# Mutating a minibinder against dihydroneopterin triphosphate diphosphatase

The target, dihydroneopterin triphosphate diphosphatase from Gammaproteobacteria: MSYKHPESVLILIHTHDQVLLLQRQDNTDFWQSVTGSLEVGETRMQAAERELAEETGIVLGEGVQLIETGRRVRFEIYPRWRHRYRPGVTHNWEYEFYLSLPTPQTVVLTEHIAQRWLPFAEAKEQASSWTNKLAIERLIAAQDTLGDSTDGRS

The starting minibinder, 81 residues long: MSELLIELAKVVTKESKRLVKGNKNVEFSVEIKDKKLYLYMANSKTGYVSLLMWKESKLKKEKDPEEYVKEIVRLIAKAVQ

This is the structural model for those sequences.
Amino acid sequence: MSYKHPESVLILIHTHDQVLLLQRQDNTDFWQSVTGSLEVGETRMQAAERELAEETGIVLGEGVQLIETGRRVRFEIYPRWRHRYRPGVTHNWEYEFYLSLPTPQTVVLTEHIAQRWLPFAEAKEQASSWTNKLAIERLIAAQDTLGDSTDGRS
Amino acid sequence: MSELLIELAKVVTKESKRLVKGNKNVEFSVEIKDKKLYLYMANSKTGYVSLLMWKESKLKKEKDPEEYVKEIVRLIAKAVQ
């Protein structure tokens, strides 16, 4: 009986204009990006690579990189689940990653039952958790800055 | 090729066909490859897609593998339609 580690990763899988969301098998109203807790001895990058492979089958290669953005959010662990963590642990830190793909692709699922590629704004609306919505909002802001600021100035 | 995967592929195919019968927007396919069972199901009108994979090793651990895959197919078919 090992306690869960109160750190997790969230991986936004996106193209230039769409985000991939996955539908949970155990709660079919819940749509999300790839997420998962770090295991004992894992770095954040190791956990992100493992969760990506497990949940989507995507294997990193040339031209496809996970990028840790340096952003994180903290959320309160629901009281009914706190017994899974060491006494005194009340919050989880979620670390943000990006995976940029050139085009939408169909991924292979094991723990989710469906997938949707959605325009950024719709993905933000459809994502179920507030941390997922916030991460997508930040992605939108980052893409707008790059796309708009370079047009007509060079 | 595993006899378990062959039998479960038949189960998944039969259940998928029954559940999406008459829906012209939905297509599905079932495949066994490298000791894995795949179910693809998609709705061309909504863009909803499922491409699910079960490893033989995980299916062997299930108490009732046939009911396990049927339950998941039912969830997918309901969501797709």

The site centers on target residues Thr106 to Arg116, a loop running into a strand, with Gln23 and Gln25 alongside. The binder lays its third strand along this stretch, pairing the backbones of its Val49 and Leu51 with target Gln115 and Leu109, respectively. Binder Met53 also bonds to the backbone of that leucine, while strand 2 and helix 3 add side-chain contacts.

All structures and outcomes here reflect how a prediction sees the interface, and none was measured in a lab. Each trial is compared with the parent sequence, meaning the best design up to that point.

## Trial 1: I76L

Binder Ile76, on helix 3, rests against target Ile113. Swapping it for its isomer leucine gives a design that ranks worse, so isoleucine stays.

Leu76 still meets target Ile113, but its neighbors shift: binder Leu52 trades target Thr110 for Ile113, and binder Ser50 picks up target Ala114. Since size and hydrophobicity hardly change, the branching of isoleucine probably fits this spot better.

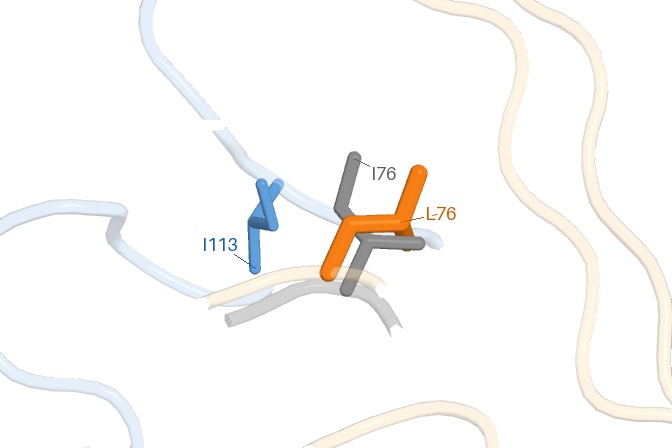
I76L beside target Ile113, with the old side chain in gray, the new one in orange and the target in blue. Each close-up shows one of several predicted models, with close polar atoms joined by dashes; only those that persist from model to model count as bonds in the text.

## Trial 2: L52A

On the binder's third strand, Leu52 lies against target Leu109 and Thr110. With alanine in its place, the design ranks far worse.

The prediction no longer settles on a reliable placement for the binder. A lone methyl group is presumably too short to reach the target loop as leucine does.

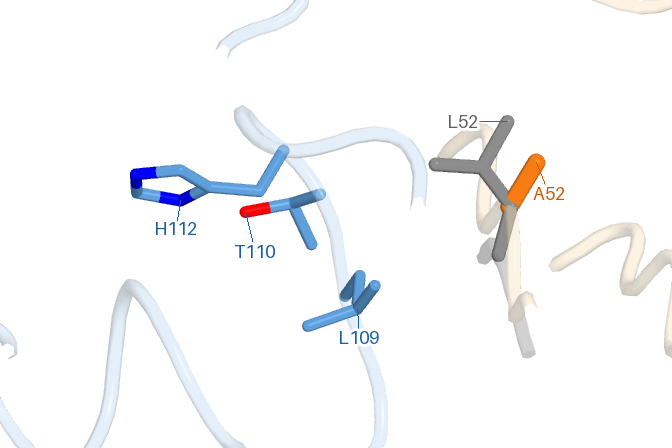
L52A laid onto the parent's pose, with target Leu109, Thr110 and His112.

## Trial 3: L51A

Binder Leu51, one step back along the strand, covers target Thr106 and Val108 while its backbone pairs with Leu109. The alanine variant ranks far worse.

The backbone hydrogen bond survives, but the side-chain packing goes. Binder Leu52 also loses target Leu109 and Thr110, and binder Met53 loses Thr110. This suggests that Leu51 seats the surrounding strand in a way backbone pairing alone cannot.

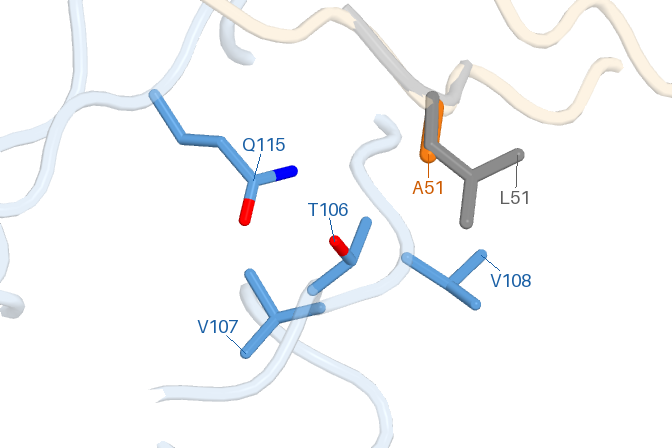
L51A with target Thr106, Val107, Val108 and Gln115.

## Trial 4: I76Y

This mutation puts tyrosine where binder Ile76 touches target Ile113. The result ranks far worse than the parent sequence.

No dependable binding pose emerges. The long, rigid ring may not fit between helix and target, which would agree with the leucine result in pointing to a shape-sensitive position.

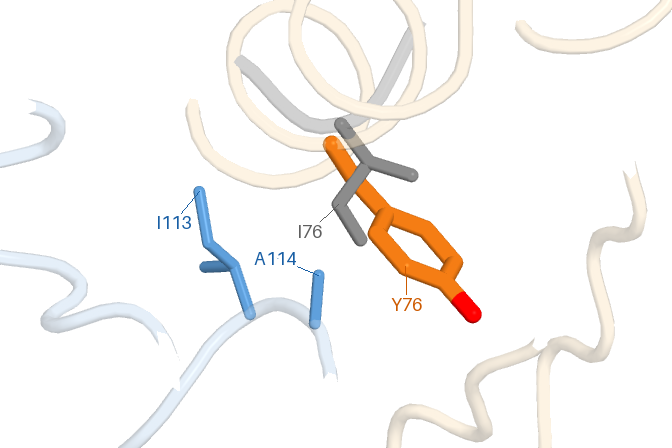
I76Y superimposed on the parent's pose, near target Ile113 and Ala114.

## Trial 5: I72G

Binder Ile72 sits a helical turn from Ile76 and leans on target Gln25. Changed to glycine, it leaves the design ranking far worse.

The binder cannot be placed with confidence. Glycine removes the packing surface and also tends to destabilize helices, and either effect could be responsible.

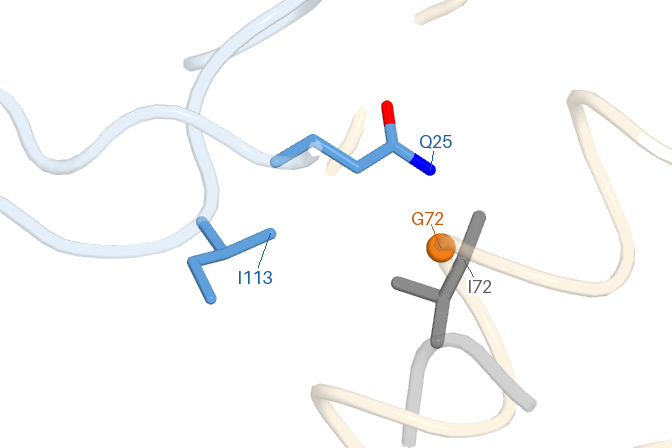
I72G with target Gln25 and Ile113.

## Trial 6: Y38D

From the binder's second strand, Tyr38 reaches over to target Val108. Aspartate at this position ranks far worse.

Asp38 makes no consistent contact with the target. An aromatic ring offers valine a broad nonpolar face, and a short, charged carboxylate is likely a poor substitute.

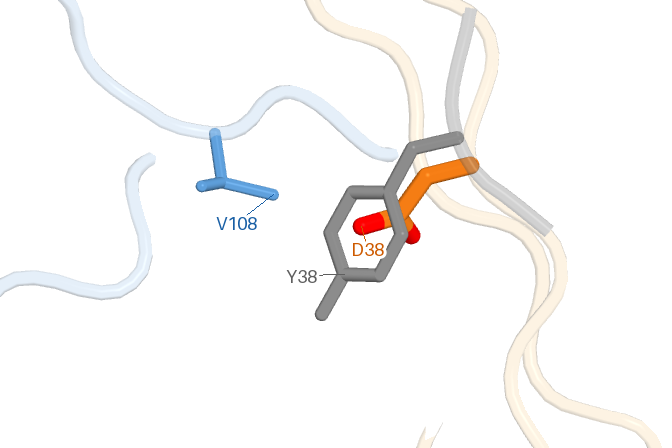
Y38D next to target Val108.

## Trial 7: L52I

Here isoleucine replaces binder Leu52, the strand residue in contact with target Leu109 and Thr110. The ranking is essentially unchanged, and the parent sequence keeps leucine.

Ile52 holds on to target Leu109 and exchanges Thr110 for Ile113. That looks like an even trade, implying some tolerance for shape as long as the bulk remains.

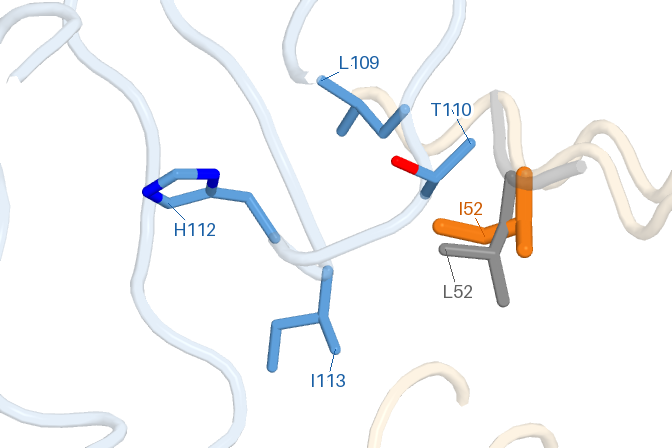
L52I among target Leu109, Thr110, His112 and Ile113.

## Trial 8: L52N

Asparagine brings a polar amide to the spot where binder Leu52 meets target Leu109 and Thr110. This design ranks worse and is set aside.

Asn52 gives up that packing and hydrogen-bonds to the backbone of target His112. Elsewhere, binder Tyr48 moves from target Gln23 and Ala114 to Arg116, and binder Leu75 gains target Ile113. The new bond apparently does not repay the lost nonpolar contact.

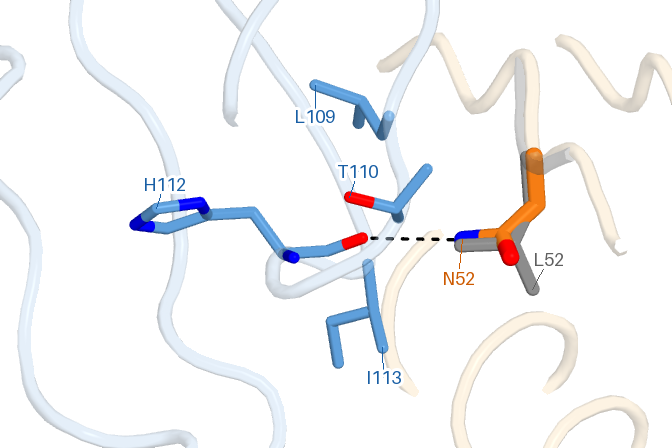
L52N with target Leu109, Thr110, His112 and Ile113.

## Trial 9: L52R

Binder Leu52, still against target Leu109 and Thr110, now becomes a long, positively charged arginine. The variant ranks better and becomes the parent sequence.

Arg52 preserves leucine's packing and adds hydrogen bonds to target Gln25 and to the backbones of Thr110 and His112. Binder Tyr48 and Leu75 shift just as they do with asparagine, so those shifts alone are unlikely to explain the gain. More plausibly, arginine does both jobs: its aliphatic stem covers the loop while its guanidinium group donates hydrogen bonds.

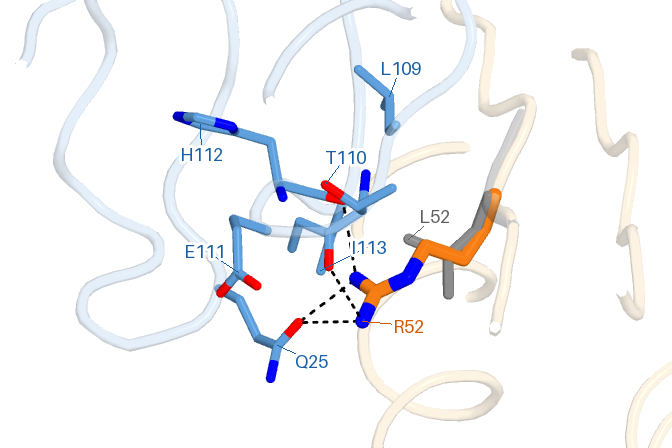
L52R with target Gln25 and the stretch from Leu109 to Ile113.

## Trial 10: K10F

Lys10, on the binder's first helix, has no lasting contact with the target. With phenylalanine there, the design ranks about the same, and the mutation is not carried forward.

Phe10 does not engage the target either. Distance from the interface probably explains why such a large chemical change matters so little.

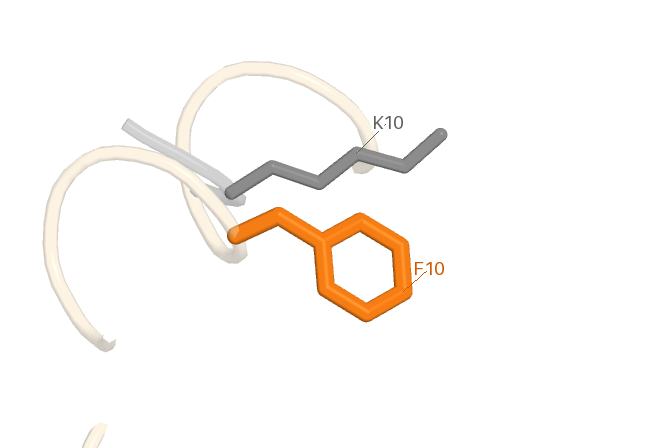
K10F, with no target residue close enough to be drawn.

## Trial 11: S50I

On strand 3, binder Ser50 hydrogen-bonds to the backbone of target Ile113, and this trial replaces it with isoleucine. The design ranks better, so S50I joins L52R in the parent sequence.

Ile50 packs against target Ala114, and the interface adjusts around it. Binder Tyr48 leaves target Arg116 to bond with the Gln115 backbone, binder Tyr68 bonds to target Gln25, and binder Leu75 reaches target Thr28. Meanwhile, binder Val49 loses its backbone pairing and binder Leu51 loses target Thr106. The added nonpolar surface and helix contacts seem to outweigh those losses.

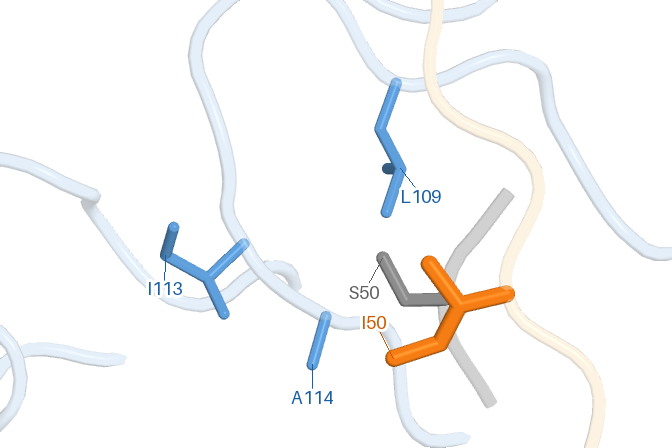
S50I facing target Leu109, Ile113 and Ala114.

## Trial 12: M53Y

Binder Met53, on strand 3, touches target Val108 and Thr110 and pairs with the backbone of Leu109. Introducing tyrosine makes the design rank far worse.

The predicted pose is too uncertain to read contacts from. Flexible methionine can mold itself to the loop, whereas a bulky ring may crowd it and disturb the backbone pairing.

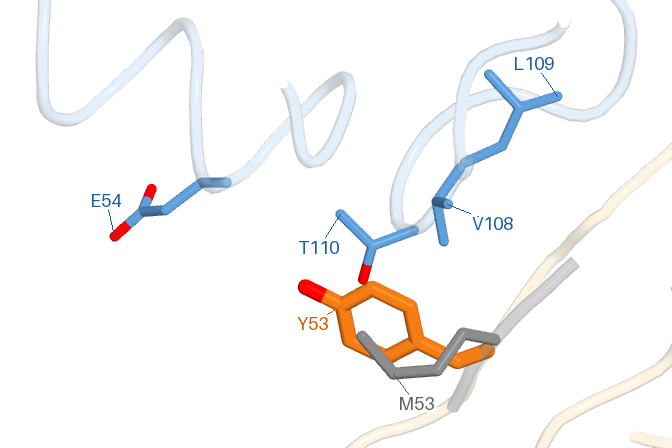
M53Y with target Glu54, Val108, Leu109 and Thr110.

## Trial 13: Y68V

In the current parent sequence, Tyr68 on the binder's third helix hydrogen-bonds to target Gln25. The valine mutant ranks worse, and tyrosine is retained.

Val68 has no stable contact with the target. It lacks both the reach and the hydroxyl of tyrosine, making the lost bond the simplest explanation.

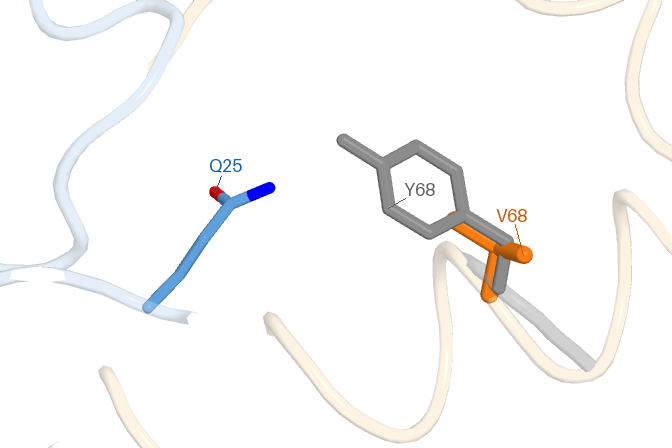
Y68V near target Gln25.

## Trial 14: R52G

Binder Arg52 lies along target Leu109 and Thr110 and bonds to Gln25 and the loop backbone. When it is mutated to glycine, the design ranks far worse.

As with alanine here, no trustworthy pose is found. Position 52 appears to need a substantial side chain, and glycine's flexibility may also loosen the strand.

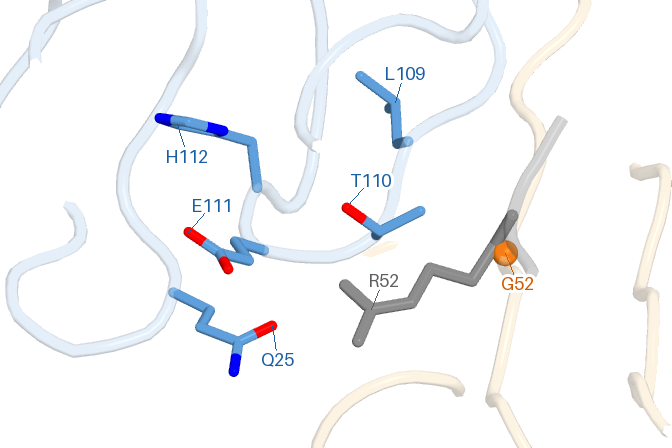
R52G overlaid on the parent's pose, with target Gln25 and Leu109 to His112.

## Trial 15: I50A

Alanine takes the place of binder Ile50, which sits against target Ala114. This variant ranks far worse and is dropped.

Ala50 only grazes target Ile113 and Ala114. Binder Val49 regains its pairing with target Gln115 and packs against it, while binder Tyr48 swings back to target Arg116. The bond from binder Tyr68 to target Gln25 disappears, as does a salt bridge from binder Lys58 to target Glu111. The likely problem is that alanine supplies neither isoleucine's packing nor serine's hydrogen bond.

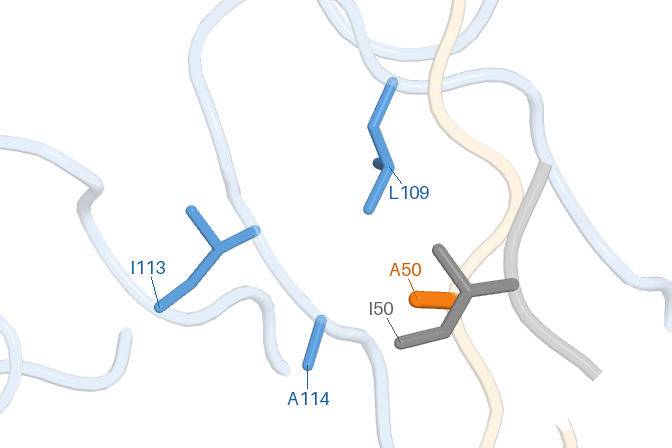
I50A with target Leu109, Ile113 and Ala114.

## Trial 16: F28W/Y48I/I50S/A79S

Four binder positions change together. Phe28, on strand 1, has no regular target contact. On strand 3, Tyr48 bonds to the backbone of target Gln115 and Ile50 rests on target Ala114, which Ala79 on the binder's third helix just brushes. The combination ranks better and becomes the parent sequence.

Trp28 also makes no steady contact with the target. Ile48 packs against target Arg116, Ser50 again bonds to the backbone of target Ile113, and Ser79 bonds to target Gln23. Binder Val49, Leu51 and Ile76 recover their contacts with target Gln115, Thr106 and Ile113, respectively. In exchange, binder Lys58, Tyr68 and Leu75 let go of target Glu111, Gln25 and Thr28.

Restored strand pairing and a new polar contact from the helix may account for the gain, but no single mutation can take the credit. In particular, the result does not show that serine beats isoleucine at position 50 on its own.

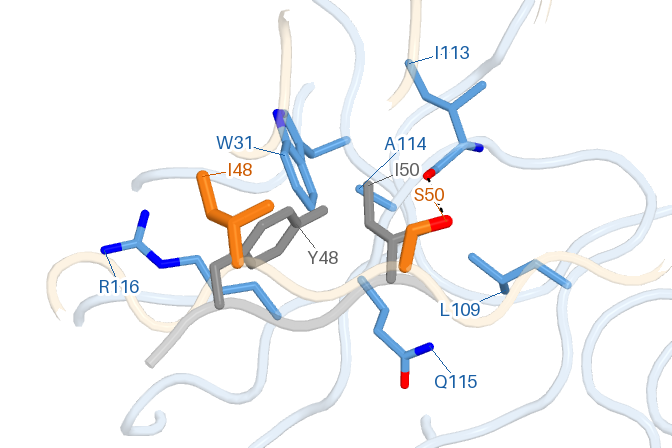
Y48I/I50S with the old binder laid onto the new pose, showing target Trp31, Leu109 and Ile113 to Arg116.

## The resulting design

The overall best carries F28W/Y48I/L52R/A79S, with position 50 back at its original serine. It ranks far better than the start, and its interface is predicted with confidence.

Its sequence: MSELLIELAKVVTKESKRLVKGNKNVEWSVEIKDKKLYLYMANSKTGIVSLRMWKESKLKKEKDPEEYVKEIVRLIAKSVQ

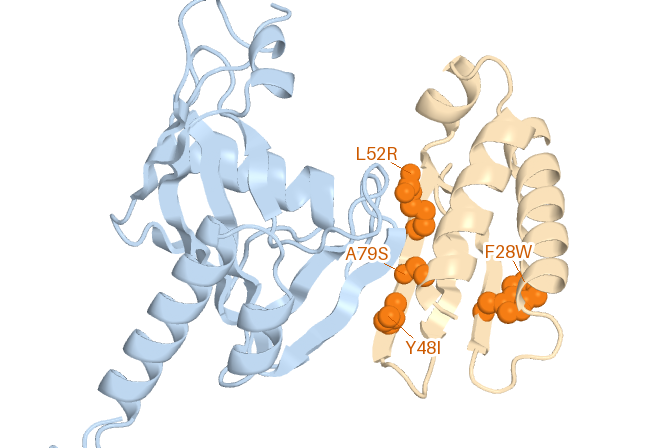
The whole final complex, with the target in pale blue, the binder in pale orange and side chains that differ from the start as orange spheres.

## What this target wants from a binder

The predictions favor a binder strand that pairs with the backbone of target Leu109 and Gln115, with positions 51 to 53 carrying much of the interface. Binder Leu51 and Met53, helped by Tyr38, provide nonpolar cover around target Val108. At binder position 52, arginine is the best residue tried, probably because it combines packing with hydrogen bonds to target Gln25 and the loop backbone.

Binder position 50 appears to need either a hydroxyl for the target Ile113 backbone or enough bulk to reach Ala114. On helix 3, isoleucine is favored at 72 and 76, facing target Gln25 and Ile113, and Tyr68 is preferred to valine where it reaches that glutamine. Binder Trp28, Ile48 and Ser79 are supported only as part of a combination.

The predictions argue against trimming binder positions 50, 51, 52 or 72 to the smallest side chains, putting tyrosine at 53 or 76, and replacing the packing at 38 or 52 with a short polar group. At position 76, even leucine ranks worse than isoleucine.